Fitting a minibinder to a Burkholderiales histidine kinase

This site on a Burkholderiales histidine kinase mixes aromatic and aliphatic side chains with charged residues and exposed loop backbone. A binder has to cover the greasy surface while finding partners for the polar groups it takes out of water. The structures and binding outcomes described here are all in silico predictions, not measurements.

Target sequence: MPILSRRLFVATLSLAALAAAPAAQANSVATKDEAVAMVKKAIAYAKANGKDKLFDEVNNKAAQFIDRDLYIYVADPAGKVLAHGANAKLVGRDLQTLKDADGKPFVLDIIKIGESNKPGWVEYRWPNPVTKQIDDKVTYVEKHDGVIYCAGVYK

Starting binder sequence: DDFFDKLIDGLIENLFDLMKIYQALRNMLDRIEEASSEEPSSGENSEILRFLESILEIFQEIFSDIQI

The predicted pose of the binder on its target:
């Protein structure tokens, strides 16, 4: 049962990390400026250490790439997950067909911004782990060296 | 391995419907909480609230596994 144990352990750690975020009071959610900074930090790390090391850091939930409810999500230009700070089990999956709570295919918008050679924002409706409601999420998107970096915050 | 991969794929395929169910359950909890504040001595509302909260925690776990 080691895989069941490891899945429960990873889920417990993810829940514990979310629970730790409320200790930051009324500012327990990340801001748009913090999302931009986290993405640029991840890109700088990849420049210095290589993309594979960055993916490992993100997938292993390294503290430098997680802050309260803020994490890094990295995809290729087709929308395949390369790294995921909230759940590494998503790596290798194609999320293009995902819809938000209103039926918006927001991953396609992330890909479009990634291919535009300019960073940008995608807005969608998503479960908020702090409020436990479906809230407006805005995700900063920047492509660097052939991969799309994302970090999202709630309004 | 294979079991958890199929489970994750199924959750991703059905995530929109799961979010709609979650919204409905959140609304139901809000209504019961409002009724409990009007009749605080009712044990039925407390039991229903605990049950709904336990279901909502399961959804929260699912959503934490499928964050974007």
């Amino acid at each position: 049962m080691p895989i069941l144990s490891r899945r429960l352990f990873v889920a417990t750690l993810s829940l514990a990390a979310l629970a730790a975020a409320p200790a930051a009071q009324a500012n327990s959610v990340a801001t748009k400026d913090e999302a931009v900074a986290m993405v640029k930090k991840a890109i700088a790390y990849a420049k210095a250490n290589g993309k594979d090391k960055l993916f490992d850091e993100v997938n292993n939930k390294a503290a430098q790439f997680i802050d309260r409810d803020l994490y890094i999500y990295v995809a290729d230009p087709a929308g395949k997950v390369l790294a995921h700070g909230a759940n590494a089990k998503l790596v290798g999956r194609d999320l293009q067909t995902l819809k938000d709570a209103d039926g918006k295919p927001f991953v396609l918008d992330i890909i479009k911004i990634g291919e535009s050679n300019k960073p940008g924002w995608v807005e969608y409706r998503w479960p908020n782990p702090v409020t436990k409601q479906i809230d407006d999420k805005v995700t900063y998107v920047e492509k660097h060296d052939g991969v799309i970096y994302c970090a999202g915050v709630y309004k | 391995d294979d079991f958890f991969d199929k489970l994750i794929d199924g959750l991703i395929e059905n995530l929109f419907d799961l979010m709609k169910i979650y919204q409905a359950l959140r609304n139901m909890l809000d209504r019961i909480e409002e009724a409990s504040s009007e009749e605080p001595s009712s044990g039925e509302n407390s039991e229903i609230l605990r049950f709904l909260e336990s279901i909502l925690e399961i959804f929260q776990e699912i959503f934490s596994d499928i964050q974007i």

The binder has 68 residues, and every target residue discussed is numbered above 70. The binder's first helix runs from the target's Lys89 and Arg93, past Leu95, Leu98 and Trp126, to Lys132 and Ile134. Its second helix leads into a short tail, whose last residue, Ile68, sits among the target's Leu95, Leu98, Phe106 and Trp126. Each round is compared with the parent sequence, the best design so far.

Round 1 puts F4V + F63Y + Q67M on the binder, and predicted binding goes down. In the parent, Phe4 has no lasting contact, Phe63 rests on the target's Pro127, and tail residue Gln67 lies against Tyr71 and Ala86 while its backbone bonds to His84. The variant cannot be placed reliably, so the contacts offer no explanation. The parent stays.

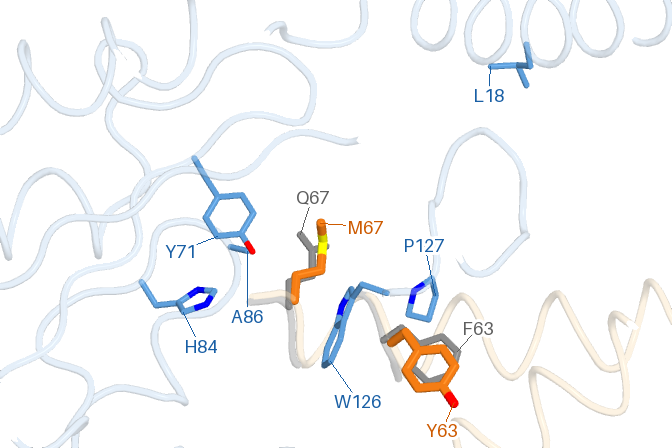
Q67M and F63Y near the target's Tyr71, His84, Ala86 and Pro127, with old side chains gray, new ones orange and target residues blue. The close-ups each come from a single predicted structure, whose polar contacts are dashed; the text follows the consensus of the predictions, so the two can differ.

If the binder undergoes F4E + Q23L + I68Q in round 2, its complex is predicted to form much less readily. The parent's Gln23 touches the target's Ile134, and Ile68 fills the hydrophobic pocket. No dependable arrangement emerges for the variant, but burying a polar amide in place of isoleucine is a plausible cost. The edits are dropped.

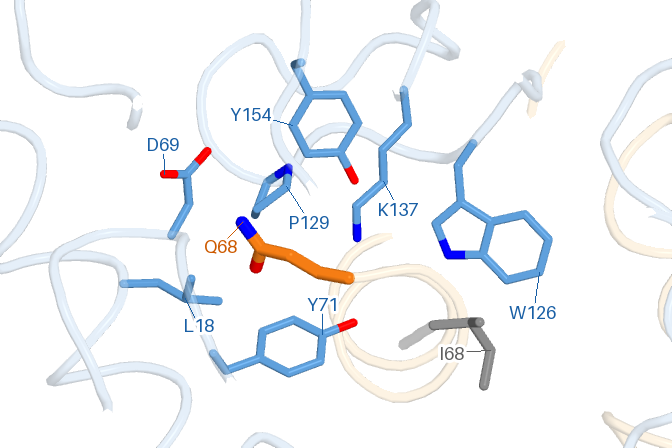
I68Q, overlaid on the parent's pose, near the target's Tyr71, Trp126 and Lys137.

In round 3, L29Y + I66L shifts predicted binding favorably. Position 29, in the first helix, stays clear of the target, and tail position 66 only grazes the target's Leu90 and Trp126 with either side chain. The contacts do not explain the gain. Both edits enter the parent sequence.

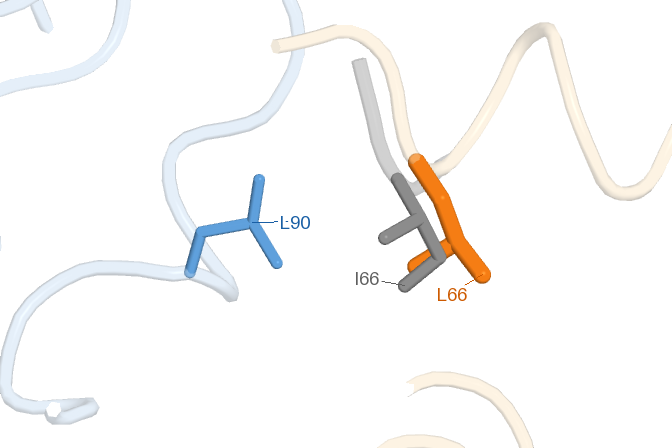
I66L beside the target's Leu90.

Round 4 tries D9E + F16L + Q67Y, which is expected to make the binder bind far worse. The edits alter Asp9, which forms a salt bridge with the target's Arg93, Phe16, which covers the loop from Ala101 to Gly103, and Gln67 in the tail. The variant's position is too uncertain to show which matters, and the parent is kept.

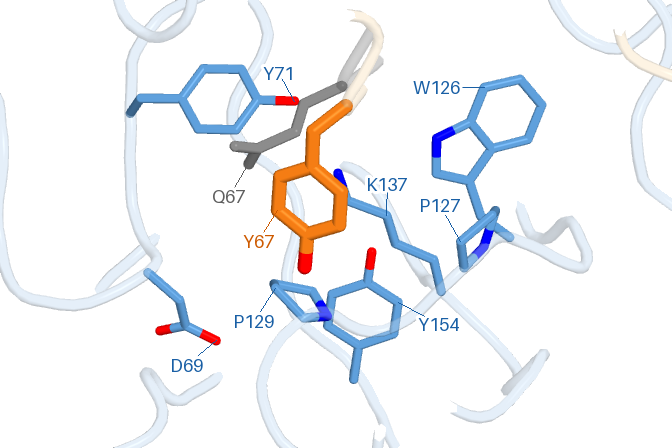
Q67Y, overlaid on the parent's pose, near the target's Tyr71, Trp126 and Pro127.

In round 5, F4E + D65L + I68L makes predicted binding stronger. Glu4 reaches the target's Lys89, and Asp5 gains a salt bridge to that lysine. Leu65 keeps the backbone bond to Asn87. Leu68 exchanges contact with Leu98 for Tyr73 and Leu95, and adds a backbone bond to Trp126 alongside those to Tyr71, Tyr124 and Lys137. Better charge pairing and a better pocket fit may both contribute. All three edits are carried forward.

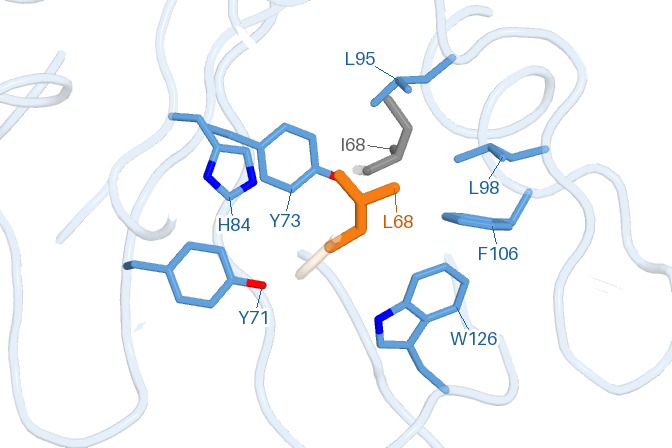
I68L among the target's Tyr71, Tyr73, Leu95, Leu98, Phe106 and Trp126.

Round 6 brings K20P + R26A, predicted to be affinity-reducing. Both positions are in the first helix: Lys20 loses its faint touch on the target's Ala101, and Arg26 its contact with Gln133. Nearby, Gln23 leaves Ile134. Proline lacks the backbone NH that a helix relies on, so distortion is a reasonable suspicion. The parent is unchanged.

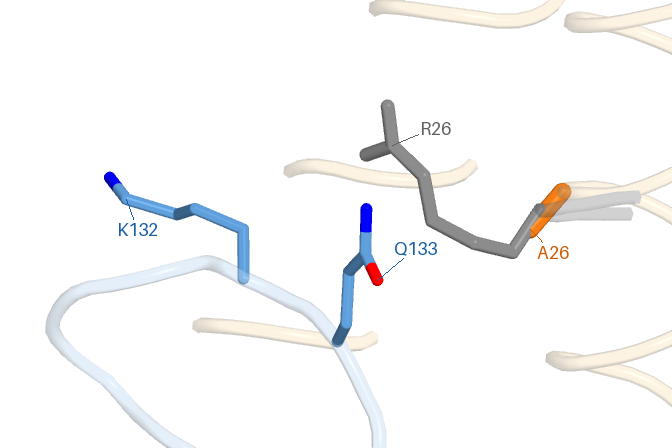
R26A near the target's Lys132 and Gln133.

With I12A + E61K + L68T on the binder in round 7, predicted binding falls sharply. Ile12 lies against the target's Arg93, Leu95 and Leu98, whereas alanine hardly reaches Leu98. Thr68 keeps most of the backbone bonds but loses Leu95, and position 61 makes no contact either way. Shrinking two hydrophobic side chains probably leaves the interface underfilled. The edits are discarded.

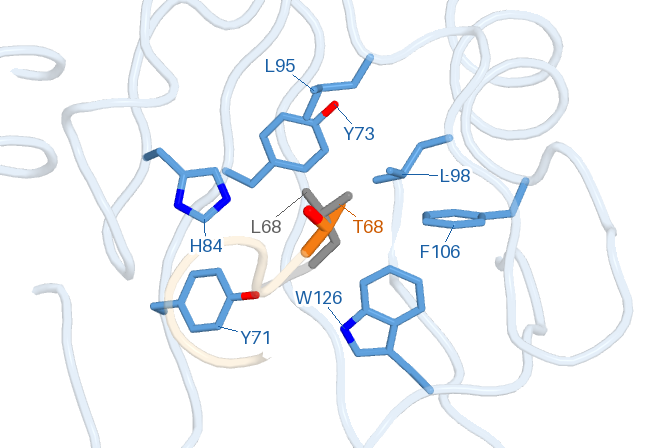
L68T among the target's Tyr73, Leu95, Phe106 and Trp126.

If the binder takes F3I + E4R + F16E in round 8, the complex is expected to form less readily. Position 3 stays off the target, Arg4 still meets the target's Lys89, and Glu16 only skims the loop that Phe16 covered. Like charges may be the trouble at both places, with arginine beside a lysine and glutamate beside Asp100 and Asp102. The parent stays.

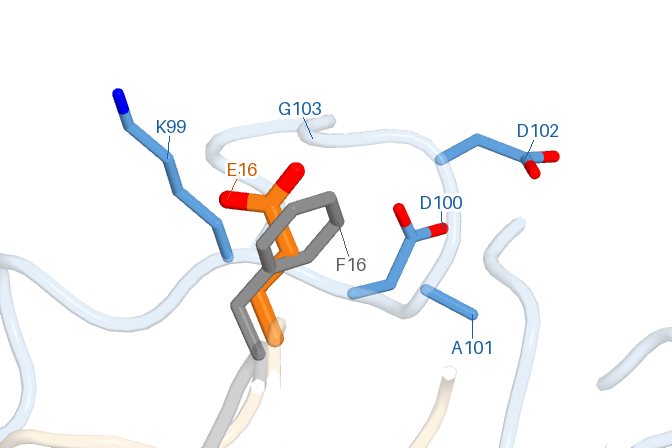
F16E beside the target's loop from Lys99 to Gly103.

In round 9, F16Q + S46Q + F51K leaves predicted binding about where it was. Gln16 retains contact with the target's Ala101 but gives up Asp102 and Gly103, while positions 46 and 51 in the second helix lie outside the interface. An aromatic ring at 16 therefore seems dispensable. The parent is retained.

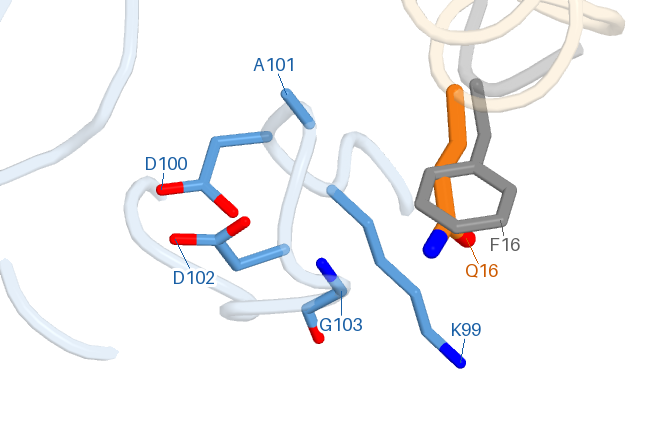
F16Q near the target's Ala101, Asp102 and Gly103.

Round 10 introduces M19K + Q60R + L68I, which is predicted to make the binder bind much worse. The parent's Met19 nestles against the target's Asp100, Ala101, Trp126 and Pro127, and Gln60 touches Lys132. The variant has no trustworthy placement. Since isoleucine occupied position 68 in earlier parents, the new positive charges are likelier suspects, one on a largely nonpolar patch and one beside a lysine. None of the edits is kept.

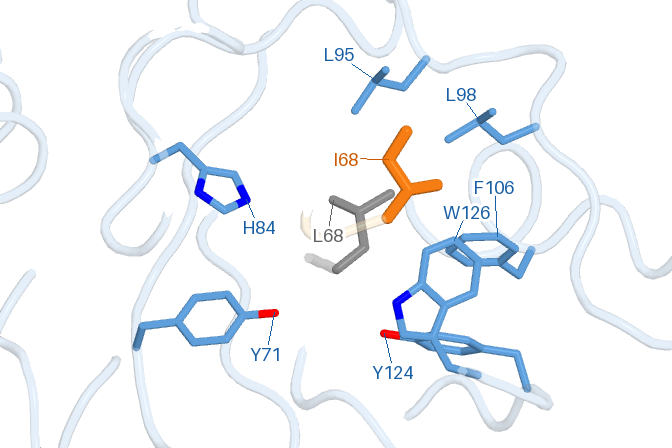
L68I, overlaid on the parent's pose, among the target's Leu95, Leu98, Phe106 and Trp126.

In round 11, D9Q + L66Y + Q67M makes computed binding far weaker. Gln9 loses the salt bridge to the target's Arg93, and Asp5 loses its own to Lys89. Leu66, which in the present parent contacts Leu90, Leu95 and Leu98, keeps only Leu90 as tyrosine. New backbone bonds from Tyr66 to Trp126 and from Met67 to Tyr71 apparently fail to compensate. The parent stands.

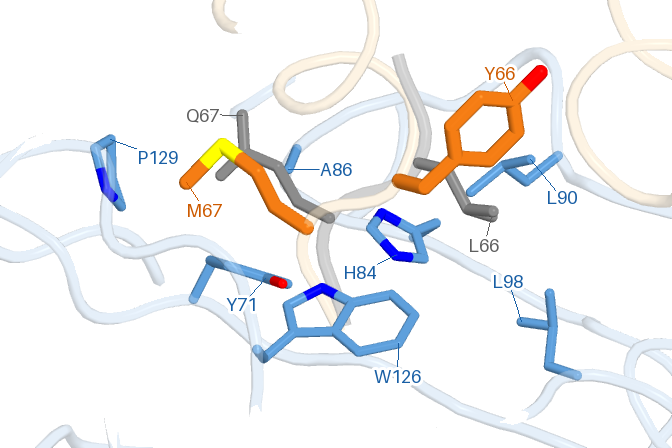
Q67M and L66Y near the target's Tyr71, His84, Leu90, Leu98 and Trp126.

Round 12 tests M19F + Y22F + L66V, predicted to be roughly affinity-neutral. Phe19 covers the same patch as methionine. Phe22, further along the first helix, lacks the hydroxyl that bonded to the backbone of the target's Lys132, but lies against Lys132, Gln133 and Ile134. Val66 makes only faint contact, while Arg26 gains a bond to the backbone of Thr131. Gains and losses may cancel, and the parent stays.

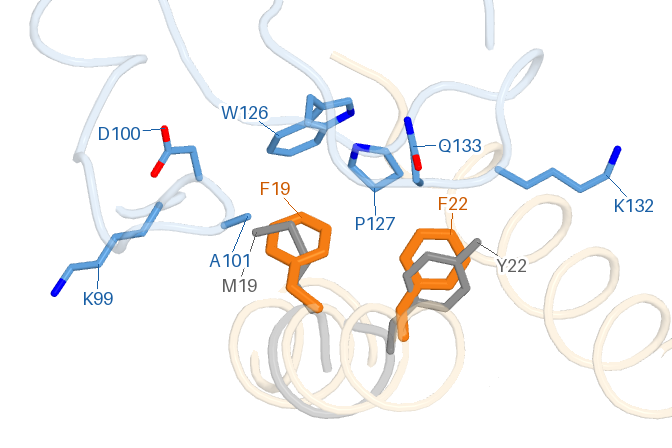
M19F and Y22F near the target's Ala101, Trp126, Pro127, Lys132 and Gln133.

With F16Q + E33V + E38G on the binder in round 13, predicted binding is essentially flat. Gln16 again keeps only the target's Ala101, and positions 33 and 38 in the first helix do not reach the target. This supports the idea that a neutral amide can replace the ring at 16. The edits are not adopted.

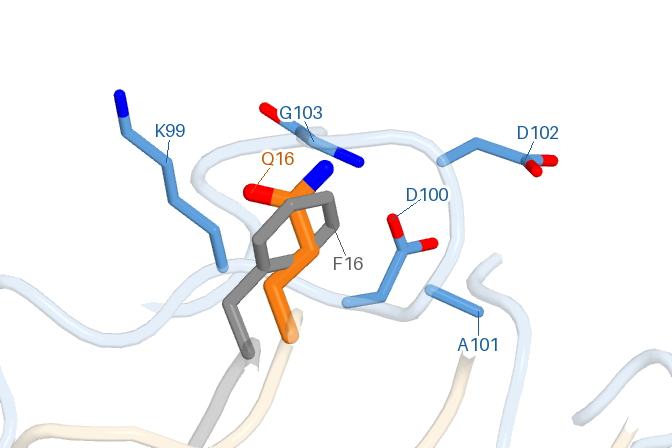
F16Q alongside the target's loop from Lys99 to Gly103.

Should the binder undergo F16K + Y22E + F63W in round 14, its complex is predicted to form far less readily. The edits replace three aromatic residues that meet the target at Ala101 to Gly103, at Lys132 and Ile134, and at Pro127. Two become charged and one grows bulkier, but with no reliable structure for the variant, the cause remains open. The parent is kept.

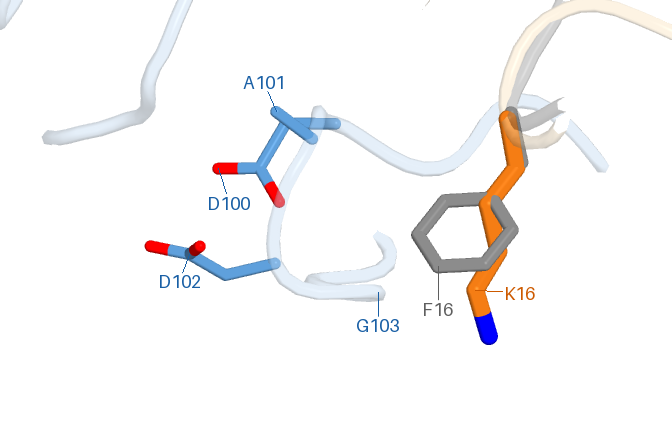
F16K near the target's Asp100, Ala101, Asp102 and Gly103.

In round 15, I8K + E53N + L68A shifts predicted binding very unfavorably. The parent's Ile8 lies against the target's Lys89 and Arg93, while Glu53 makes no contact. The variant's placement is uncertain, though lysine would crowd those positive charges and alanine would leave much of Leu68's pocket empty. The edits are dropped.

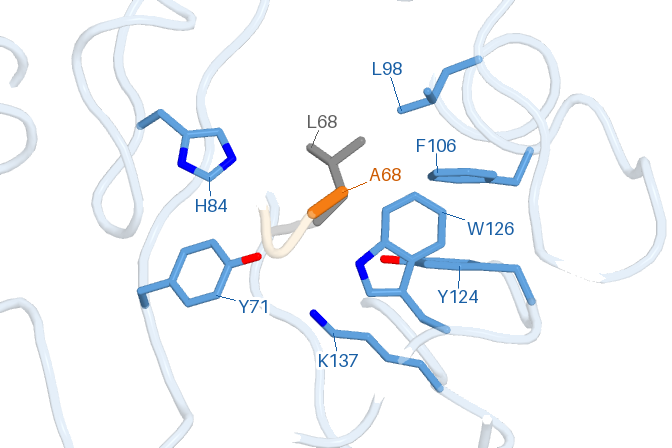
L68A near the target's Tyr71, Leu98, Phe106 and Trp126.

Round 16 applies F3S + D9N + E61R, after which the binder is expected to bind about as before. Positions 3 and 61 remain off the target. Asn9 replaces the salt bridge to the target's Arg93 with a hydrogen bond, suggesting that a short polar side chain can serve here without a charge. The parent stays.

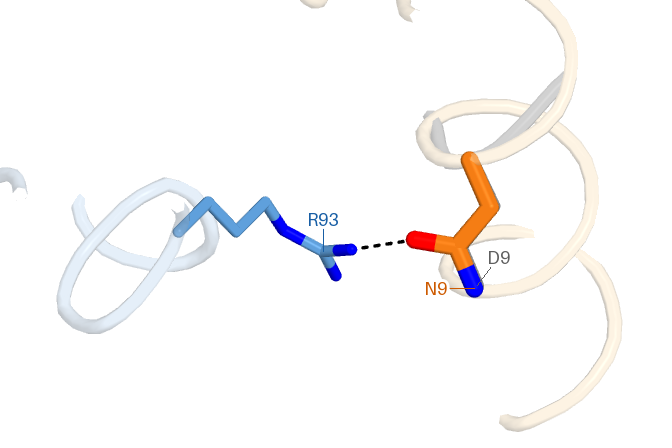
D9N beside the target's Arg93.

In round 17, L15A + S64T + L66Q makes predicted binding much weaker. Leu15, in the first helix, contacts the target's Leu98 and Trp126, but alanine only brushes Leu98 and Lys99. Gln66 gives up Leu90, Leu95 and Leu98, and Thr64 adds just a light touch on Asn87. Lost hydrophobic contact is the likely cause, and the parent is retained.

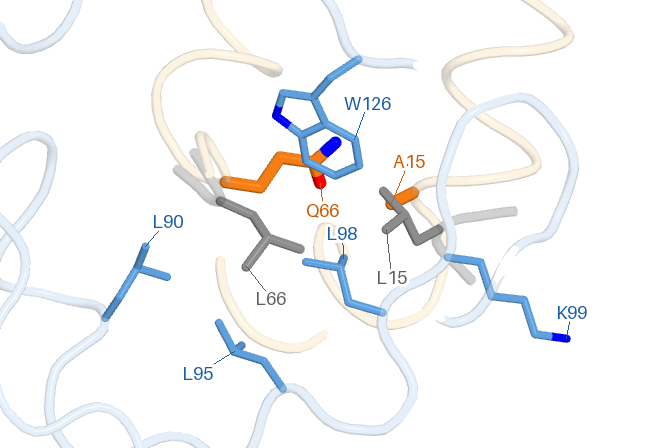
L66Q and L15A near the target's Leu90, Leu95, Leu98 and Trp126.

Round 18 brings L15M + F16Q + K20Q, predicted to be affinity-enhancing. Met15 keeps the target's Leu98 and Trp126 and extends to Pro127. Gln20 hydrogen-bonds to the backbone of Ala101, which lysine hardly touched, and Gln16 rests against the same alanine. Leu66 lets go of Leu95 but gains contact and a backbone bond with Trp126. Because F16Q appeared in two neutral rounds, the edits at 15 and 20 are the likelier contributors. All three join the parent sequence.

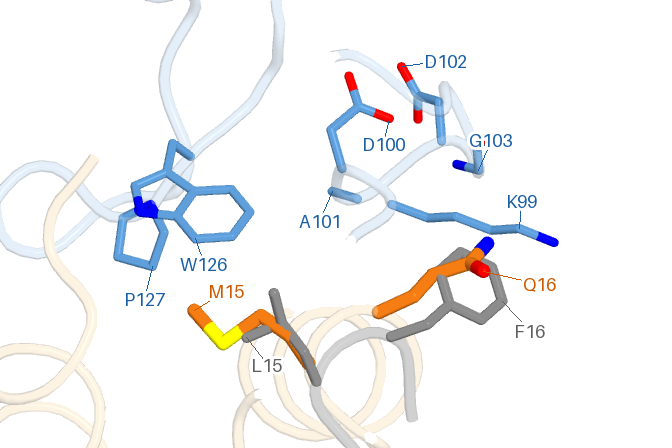
F16Q and L15M near the target's Ala101, Asp102, Trp126 and Pro127.

With M15Y + R26S + L65N on the binder in round 19, predicted binding drops steeply. Tyr15 holds the target's Trp126 and Pro127 but loses Leu98, and Leu66 loses both Leu98 and its bond to Trp126. Ser26 gives up faint contacts with Lys132 and Gln133, while Asn65 keeps the backbone bond to Asn87. A rigid ring may fit poorly where flexible methionine sat. The parent stays.

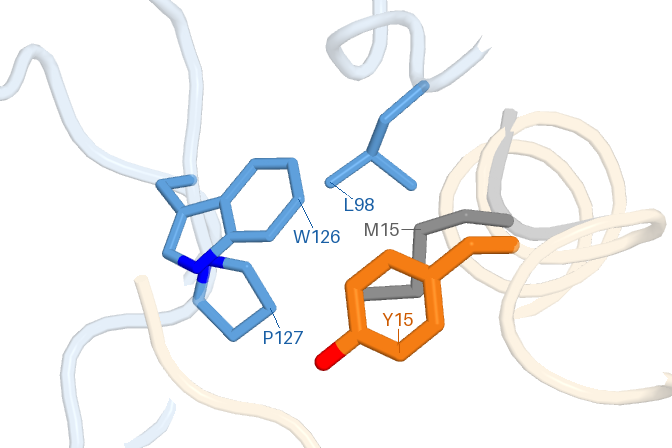
M15Y among the target's Leu98, Trp126 and Pro127.

The best design overall is the one from round 18, carrying F4E + L15M + F16Q + K20Q + L29Y + D65L + I66L + I68L. It is predicted to bind far better than the starting binder, and its interface is modelled with confidence.

Final binder sequence: DDFEDKLIDGLIENMQDLMQIYQALRNMYDRIEEASSEEPSSGENSEILRFLESILEIFQEIFSLLQL

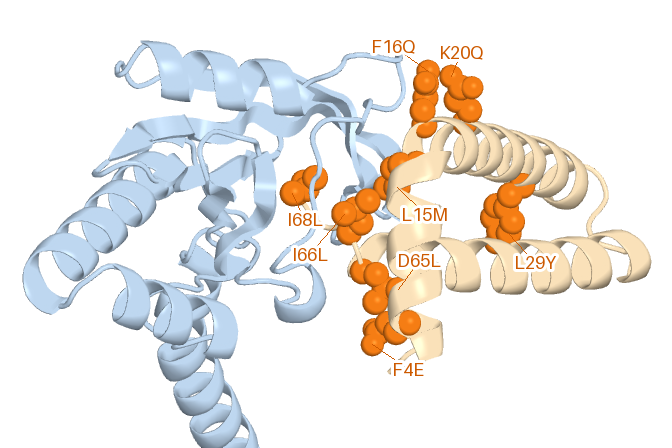
The final complex, with the target pale blue, the binder pale orange and the side chains that differ from the start as orange spheres.

The predictions favor a binder that covers the target's Leu95, Leu98, Phe106 and Trp126 with medium-sized hydrophobic side chains: isoleucine at 12, methionine or leucine at 15, and leucine at 66 and 68. Position 19 suits methionine or phenylalanine, and an aromatic residue at 22 covers Lys132 and Ile134. The tail's backbone supplies hydrogen bonds to the target's Tyr71, His84, Asn87, Tyr124, Trp126 and Lys137. At the edges, the predictions favor acidic residues at 4 and 5 facing Lys89 and Arg93, aspartate or asparagine at 9, and glutamine at 16 and 20 beside Ala101.

They disfavor small or polar replacements at the hydrophobic positions, tyrosine at 15 or 66, charge at 16, proline at 20, and positive residues facing the target's lysines and arginine. Every round changes several residues together, so each of these preferences is an inference from combined edits.